The target is the Link domain of chicken hyaluronan and proteoglycan link protein 1. Its binding site is a strand rich in exposed backbone groups, with aromatic side chains and charged loops around it.

The target sequence is: VVFPYSPRLGRYNLNFHEAQQACLDQDSIIASFDQLYEAWRSGLDWCNAGWLSDGSVQYPITKPREPCGGKNTVPGVRNYGFWDKERSRYDVFCFT

The starting design, an 84-residue helical minibinder, is: QSQKLINKYQNGIQKHQDKLQALKQQKGNLKLKIKQLKKVIKQLKQYARQLKYELPNYMYNFYYLVEDIIEDAKDALRQAKAAQ

Folding the sequences together gives this model.
């Protein structure tokens, strides 16, 4: 099961290594793209960008809307590309 | 494909996010922090307008990422004002 995680300090506060540790602290591991894609197919919708295990940053949308990639886009897992694992800060998707 | 273009916009976004993260970590002098957060929000809004005109359709998610960062900056501003 894939679930999104944001720390209590607010959104977009984890670099990749902190994101991996955050998932471990939740008795889970950082999710792969394939795991996120299957969760999106099953209805997961989360409008915050999160780290995946390959160092990409993505988010799953089932209901396109203006703040979440625009209302005139198709549903999908949106890909922000690969980011610096030390410097960039996002949320994370965990897999249990 | 357009990896150079992706890198260009990622670097631009990261530069703005670095400024925001430094301000979010700043302690003391709440008046200065509030002033600087307002400036960063203005700069982010200007950058969002630039991206809205420049980005090819398949990269338009970067525009929405900047809008997302603007909301994060606005939250930081609200927290700083509340602590004042």
């Amino acid at each position: 099961v894939v679930f999104p995680y944001s720390p209590r300090l607010g959104r977009y506060n984890l670099n990749f290594h902190e994101a991996q540790q955050a998932c471990l602290d939740q008795d889970s591991i950082i999710a792969s793209f394939d795991q996120l894609y299957e969760a999106w197919r099953s209805g997961l919708d989360w409008c915050n960008a999160g780290w995946l295990s390959d160092g990409s940053v993505q988010y799953p949308i089932t209901k396109p809307r203006e703040p979440c990639g625009g209302k005139n886009t198709v549903p999908g897992v949106r890909n922000y590309g690969f980011w610096d694992k030390e410097r960039s800060r996002y949320d994370v998707f965990c897999f249990t | 494909q357009s990896q150079k273009l992706i890198n260009k916009y990622q670097n631009g976004i990261q530069k703005h996010q670095d400024k925001l993260q430094a301000l979010k970590q700043q302690k003391g002098n709440l008046k200065l922090k509030i002033k600087q957060l307002k400036k960063v929000i203005k700069q982010l809004k200007q950058y969002a307008r630039q991206l809205k005109y420049e980005l090819p359709n398949y990269m338009y998610n970067f525009y929405y990422l900047v809008e997302d960062i603007i909301e994060d900056a606005k939250d930081a501003l609200r927290q700083a004002k509340a602590a004042q």

Binder helices 1 and 3 meet the target around its Tyr80 and Trp83. All structures and binding effects here are computed, and none has been checked by experiment.

Trial 1 makes Q10S in helix 1, where Gln10 hydrogen-bonds to the backbone of target Tyr80 and Phe82 and rests against Trp83. Computed binding is about level, and the starting design remains the running best. The binder adopts a different pose, with its Ser10 against target Trp46, so the glutamine may help set the orientation.

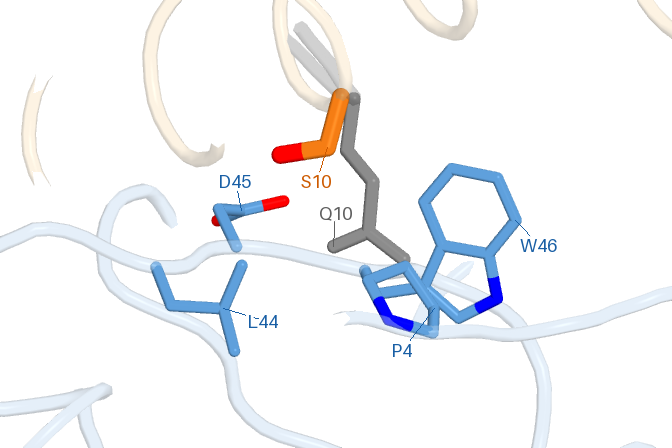
Q10S near target Leu44, Asp45 and Trp46, with the old binder overlaid on the new pose, the old side chain gray, the new orange and target residues blue. These views use one predicted model apiece and draw its polar contacts as dashes; the text counts only contacts that most of the models share.

Trial 2 combines I13V, K15Y, F62L and Y64H. Binder Ile13 touches target Trp83, Lys15 grazes target Arg87, Phe62 lies on target Tyr80, and Tyr64 hydrogen-bonds to target Glu66. The set is predicted to be tolerated, without gain, and is not kept. Val13 and Leu62 both contact target Trp83, and His64 bonds to the backbone of target Gly69. Elsewhere one hydrogen bond forms and another goes, suggesting an even trade.

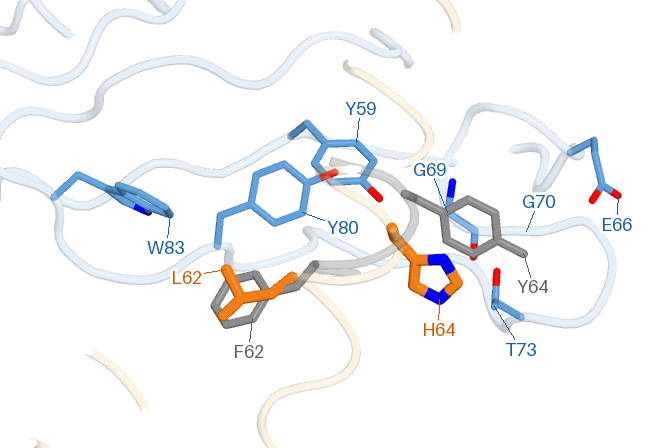
Y64H and F62L with target Glu66, Gly69, Tyr80 and Trp83.

Trial 3 repeats Q10S alongside N61H and D72N in helix 3. Asn61 bonds to the backbone of target Asn79 and touches Tyr80, while Asp72 just reaches target Arg11. This design is predicted to bind more tightly and becomes the running best. In a shifted pose, His61 keeps the backbone bond and nestles among target Tyr59, Arg78 and Tyr80. Ser10 touches target Trp83, Asn72 has no lasting partner, and Gln14 moves from target Arg87 and Ser88 to Phe82 and Trp83. The histidine ring plausibly fills its aromatic niche better, though its contribution is not isolated.

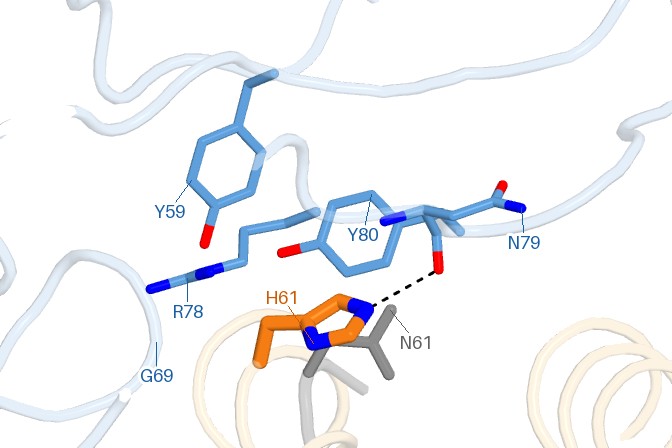
N61H among target Tyr59, Arg78, Asn79 and Tyr80.

Trial 4 introduces S10Q, L32K, V40A and E67K. Of the old residues, only Ser10 steadily touches the target, at Trp83. Computed binding goes down sharply, leaving no reliable placement. Glutamine at position 10 was workable at the start, so lost hydrophobic bulk in helix 2 may matter, but the contacts do not settle it.

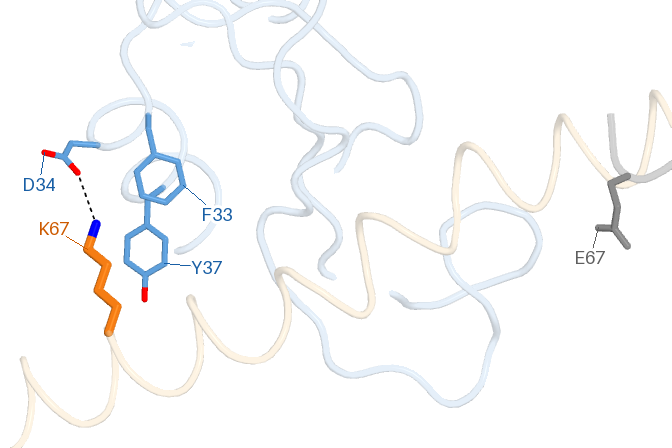
E67K in overlay, with target Phe33, Asp34 and Tyr37.

Trial 5 tries Q14Y, H61W and Y64K. Gln14 bonds to the backbone of target Phe82, His61 occupies its niche, and Tyr64 lies along the target loop from Glu66 to Gly69. The predicted loss is large, and the complex is uncertain. Three hydrogen-bonding side chains change together, and any could be responsible.

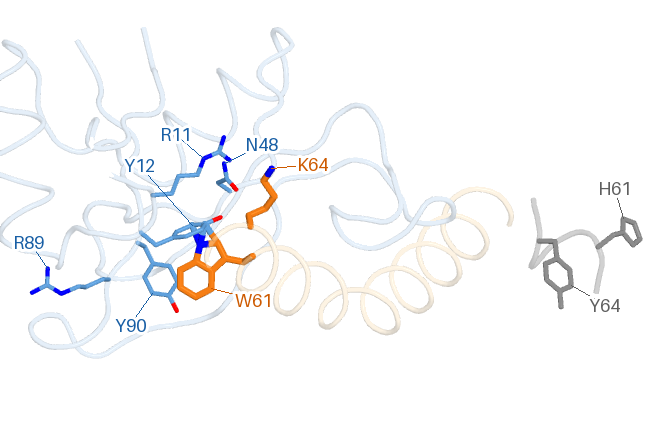
H61W and Y64K in overlay, with target Arg11, Tyr12 and Tyr90.

Trial 6 makes S10K, Q14M, H61E and L65M. Binder Ser10, Gln14 and Leu65 all touch target Trp83, and His61 and Leu65 share target Tyr80. The design is predicted to bind far more weakly, with no convincing pose. New charges beside these rings may be costly to bury.

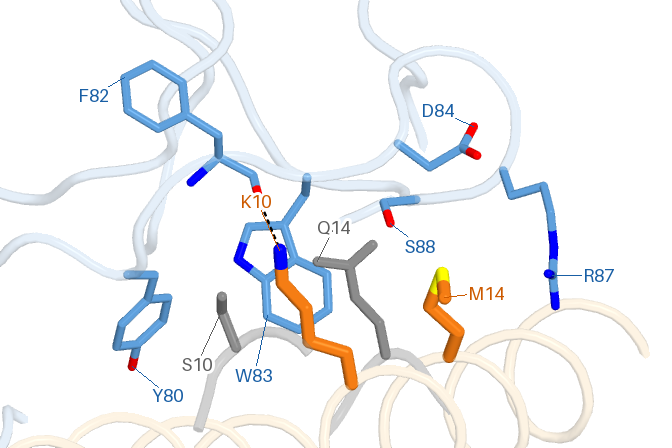
Q14M and S10K with target Tyr80, Phe82 and Trp83.

Trial 7 takes H61E alone, replacing the ring that sits against target Tyr59, Arg78 and Tyr80. It is predicted to be severely damaging, and no dependable interface remains. Despite the nearby arginine, a carboxylate probably gains too little there to pay for shedding water.

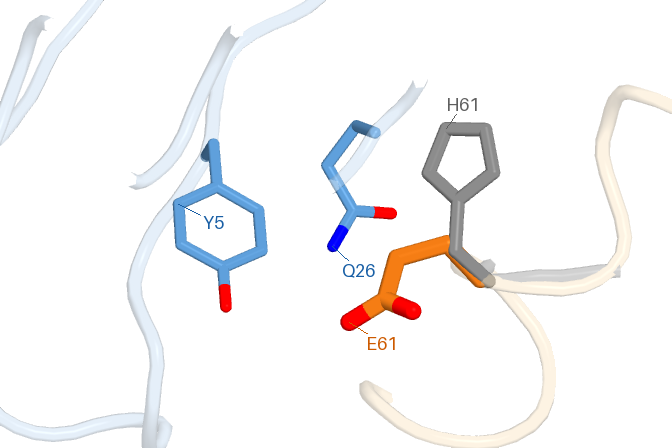
H61E in overlay, with target Tyr5 and Gln26.

Trial 8 brings I6K, N57D and D68I. Ile6 brushes target residues 79 to 81, Asn57 in a binder loop bonds to the backbone of target Asn72, and Asp68 forms a salt bridge with target Arg11. Computed binding falls steeply, and the binder's position is unresolved. Isoleucine cannot keep the salt bridge, although the other changes may contribute.

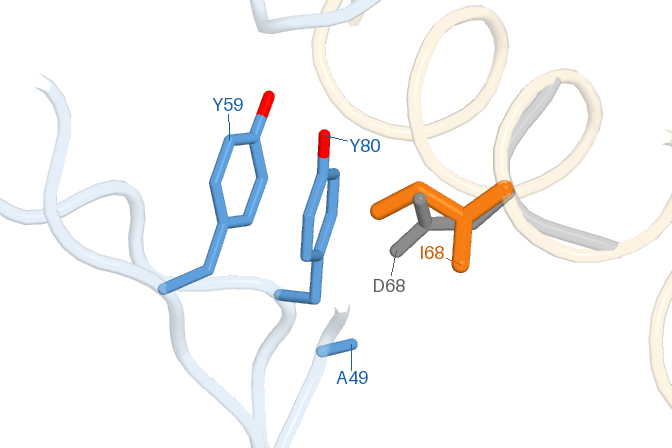
D68I in overlay, with target Ala49, Tyr59 and Tyr80.

Trial 9 is H61D, again replacing the histidine bonded to the backbone of target Asn79. A large predicted loss follows, without a trustworthy pose. The similarly sized asparagine worked here in the starting design, which points to negative charge as the likely trouble.

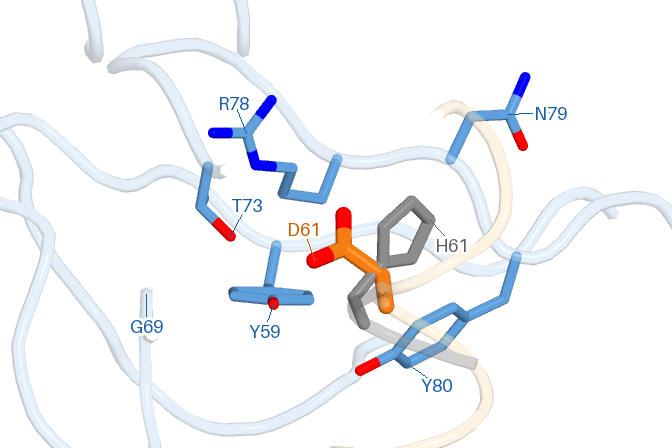
H61D with target Tyr59, Arg78, Asn79 and Tyr80.

Trial 10 combines N57D, Y58D, D68E and Q79E. Asn57 holds target Asn72 and Asp68 pairs with target Arg11, while binder Tyr58 and Gln79 have no regular partners. The design is predicted to bind more weakly and is set aside. Glu68 keeps the salt bridge and touches target Tyr12, but Asp57 loses the backbone bond and only skims target Thr73, and Tyr64 leaves target Pro67. Aspartate lacks asparagine's donor group, which may explain part of this.

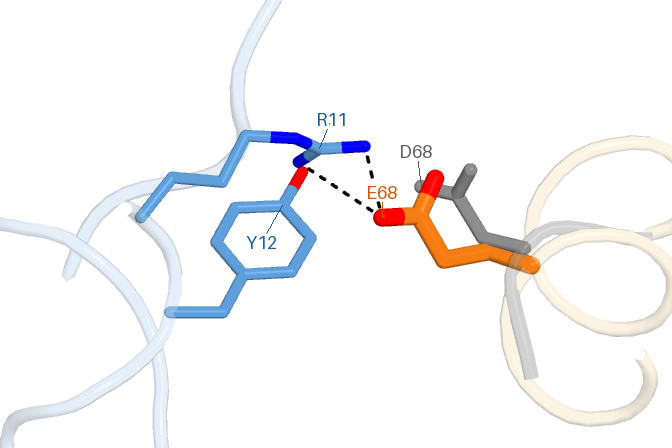
D68E with target Arg11 and Tyr12.

Trial 11 makes N7Q in helix 1, where Asn7 has no persistent target contact. Computed binding goes up, and the change joins the running best. Gln7 lies against target Phe82 and bonds to its backbone, while His61 gains packing against target Asn79. One extra methylene apparently brings the amide within reach.

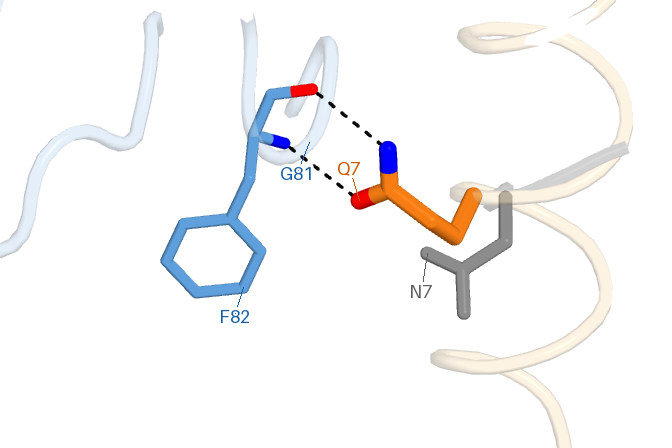
N7Q with target Gly81 and Phe82.

Trial 12 tries Q3Y, Y60N and Y64S. Gln3 bonds to target Asn79, Tyr60 covers target Gly69, and Tyr64 bonds to both side chain and backbone of target Glu66. The predicted loss is large, with no well-defined complex. Small polar residues probably cannot cover this glycine-containing loop as flat rings do, though Q3Y may share the blame.

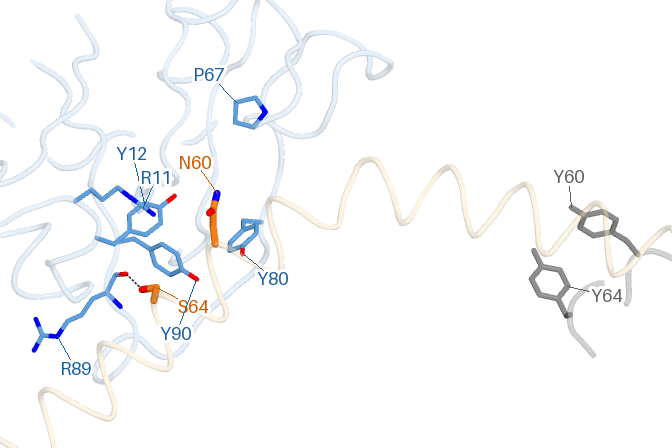
Y64S and Y60N in overlay, with target Tyr12, Pro67 and Tyr80.

Trial 13 makes Q14Y, H61E and L65I. Gln14 now bonds to the backbone of target Phe82 and Asp84, His61 sits in its niche, and Leu65 spans target Tyr80 and Trp83. Much weaker binding is predicted, and new contacts cannot be assigned. H61E alone already had that effect, so little is learned about its companions.

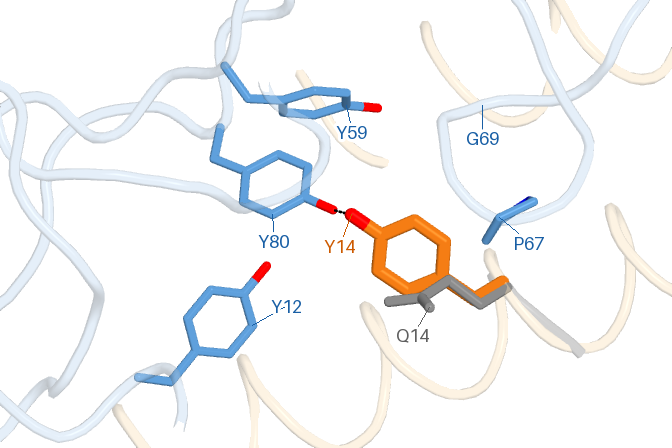
Q14Y in overlay, with target Tyr12, Tyr59 and Tyr80.

Trial 14 introduces Q3M, S10L, F62S and L65V. Gln3 bonds to target Asn79, Ser10 now bonds to target Trp83 and the backbone of Tyr80 and Phe82, and binder Phe62 and Leu65 press against target Tyr80. Together the changes are predicted to be very damaging, and no clear pose emerges. Losing polar bonds while shrinking the hydrophobic patch is a likely cause.

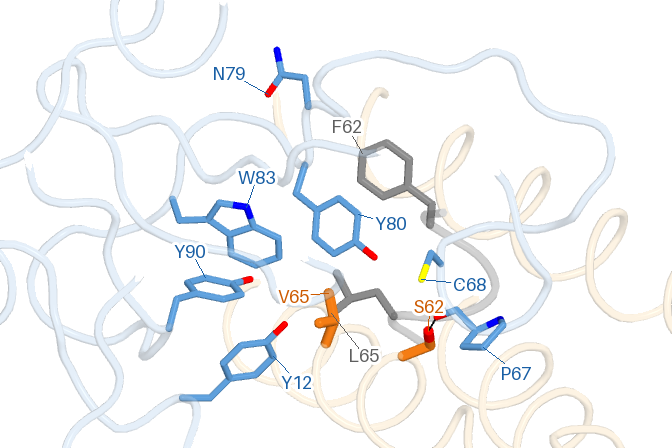
L65V and F62S with target Asn79, Tyr80 and Trp83.

Trial 15 alters helix 1 with Q3H, Q7M, Q14L and D18Y. The glutamines bond to target Asn79, Phe82 and Asp84, and Asp18 pairs with target Arg87. Computed binding goes far down, leaving the docking uncertain. Methionine and leucine cannot replace the amide bonds, nor tyrosine the salt bridge, and these losses may add up.

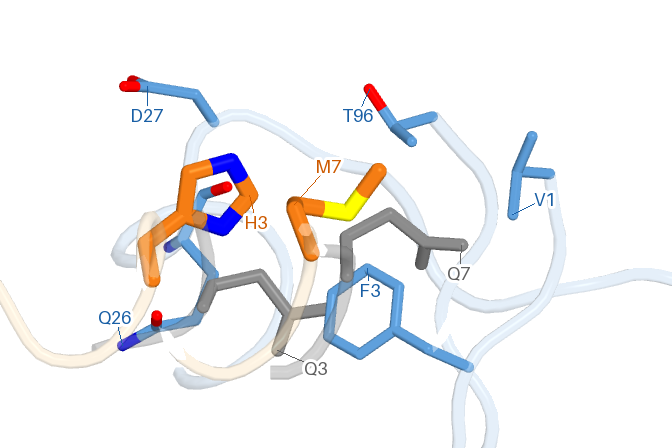
Q3H and Q7M in overlay, with target Phe3, Gln26 and Asp27.

Trial 16 combines Q7M, S10W, Q14W and Y64M. The first three positions converge on the backbone of target Phe82, and Tyr64 holds target Glu66. The result is a heavy predicted loss with no credible placement. The tryptophans may crowd a surface suited to slimmer polar groups.

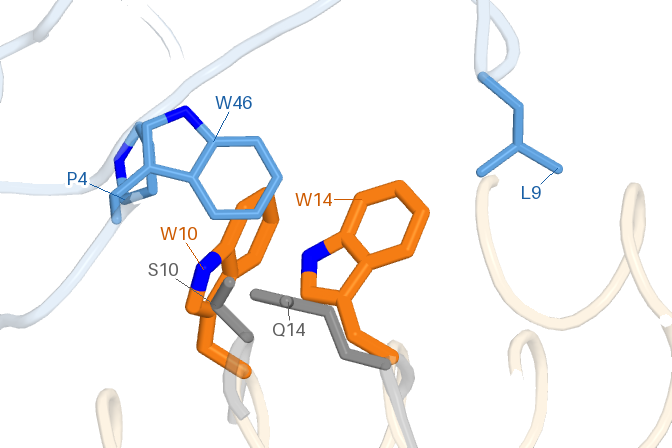
Q14W and S10W in overlay, with target Pro4, Leu9 and Trp46.

Trial 17 makes L30P and V40A in helix 2, Y58D in the following loop and E67K in helix 3. None of the old residues consistently meets the target. The set is predicted to be advantageous and becomes the running best. The new residues also stay off the target, and Ser10, Gln14 and His61 give up some contact, so the interface does not explain the gain. An effect on the binder's own fold is possible.

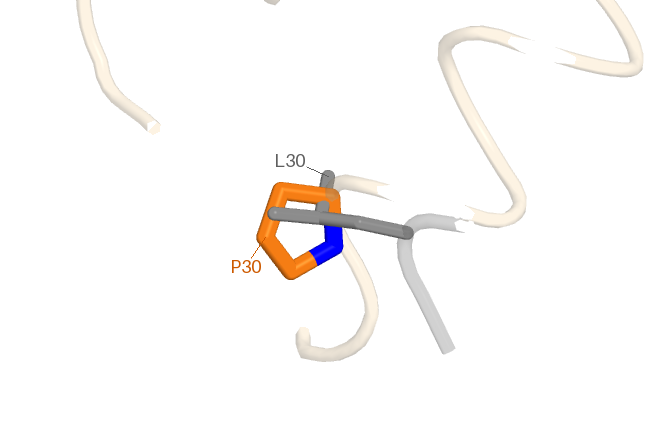
L30P, with no target residue close enough to draw.

That design is the overall best. It carries N7Q, Q10S, L30P, V40A, Y58D, N61H, E67K and D72N, has a confidently modeled interface, and is predicted to bind far more tightly than the start.

Its sequence is: QSQKLIQKYSNGIQKHQDKLQALKQQKGNPKLKIKQLKKAIKQLKQYARQLKYELPNDMYHFYYLVKDIIENAKDALRQAKAAQ

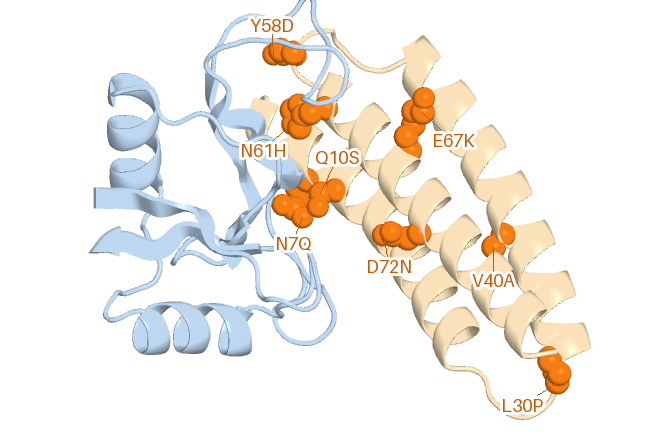
The final complex, with the target pale blue, the binder pale orange and side chains that differ from the start as orange spheres.

The predictions favor a binder that hydrogen-bonds to the target's backbone from Asn79 to Phe82 while covering its Tyr80 and Trp83. On helix 1, that means glutamines at 7 and 14, a polar serine at 10 and an aliphatic residue at 13. On helix 3, it means histidine at 61, hydrophobic side chains at 62 and 65, and a hydrogen-bonding ring at 64 for the loop around target Gly69. At the edges, the favored design keeps Asn57, plus acids at 18 and 68 facing target Arg87 and Arg11. The clearest thing to avoid is an acid at 61. Bulky or nonpolar replacements for the polar residues of helix 1, and loss of the ring at 64, are also disfavored, though that evidence comes only from combined changes.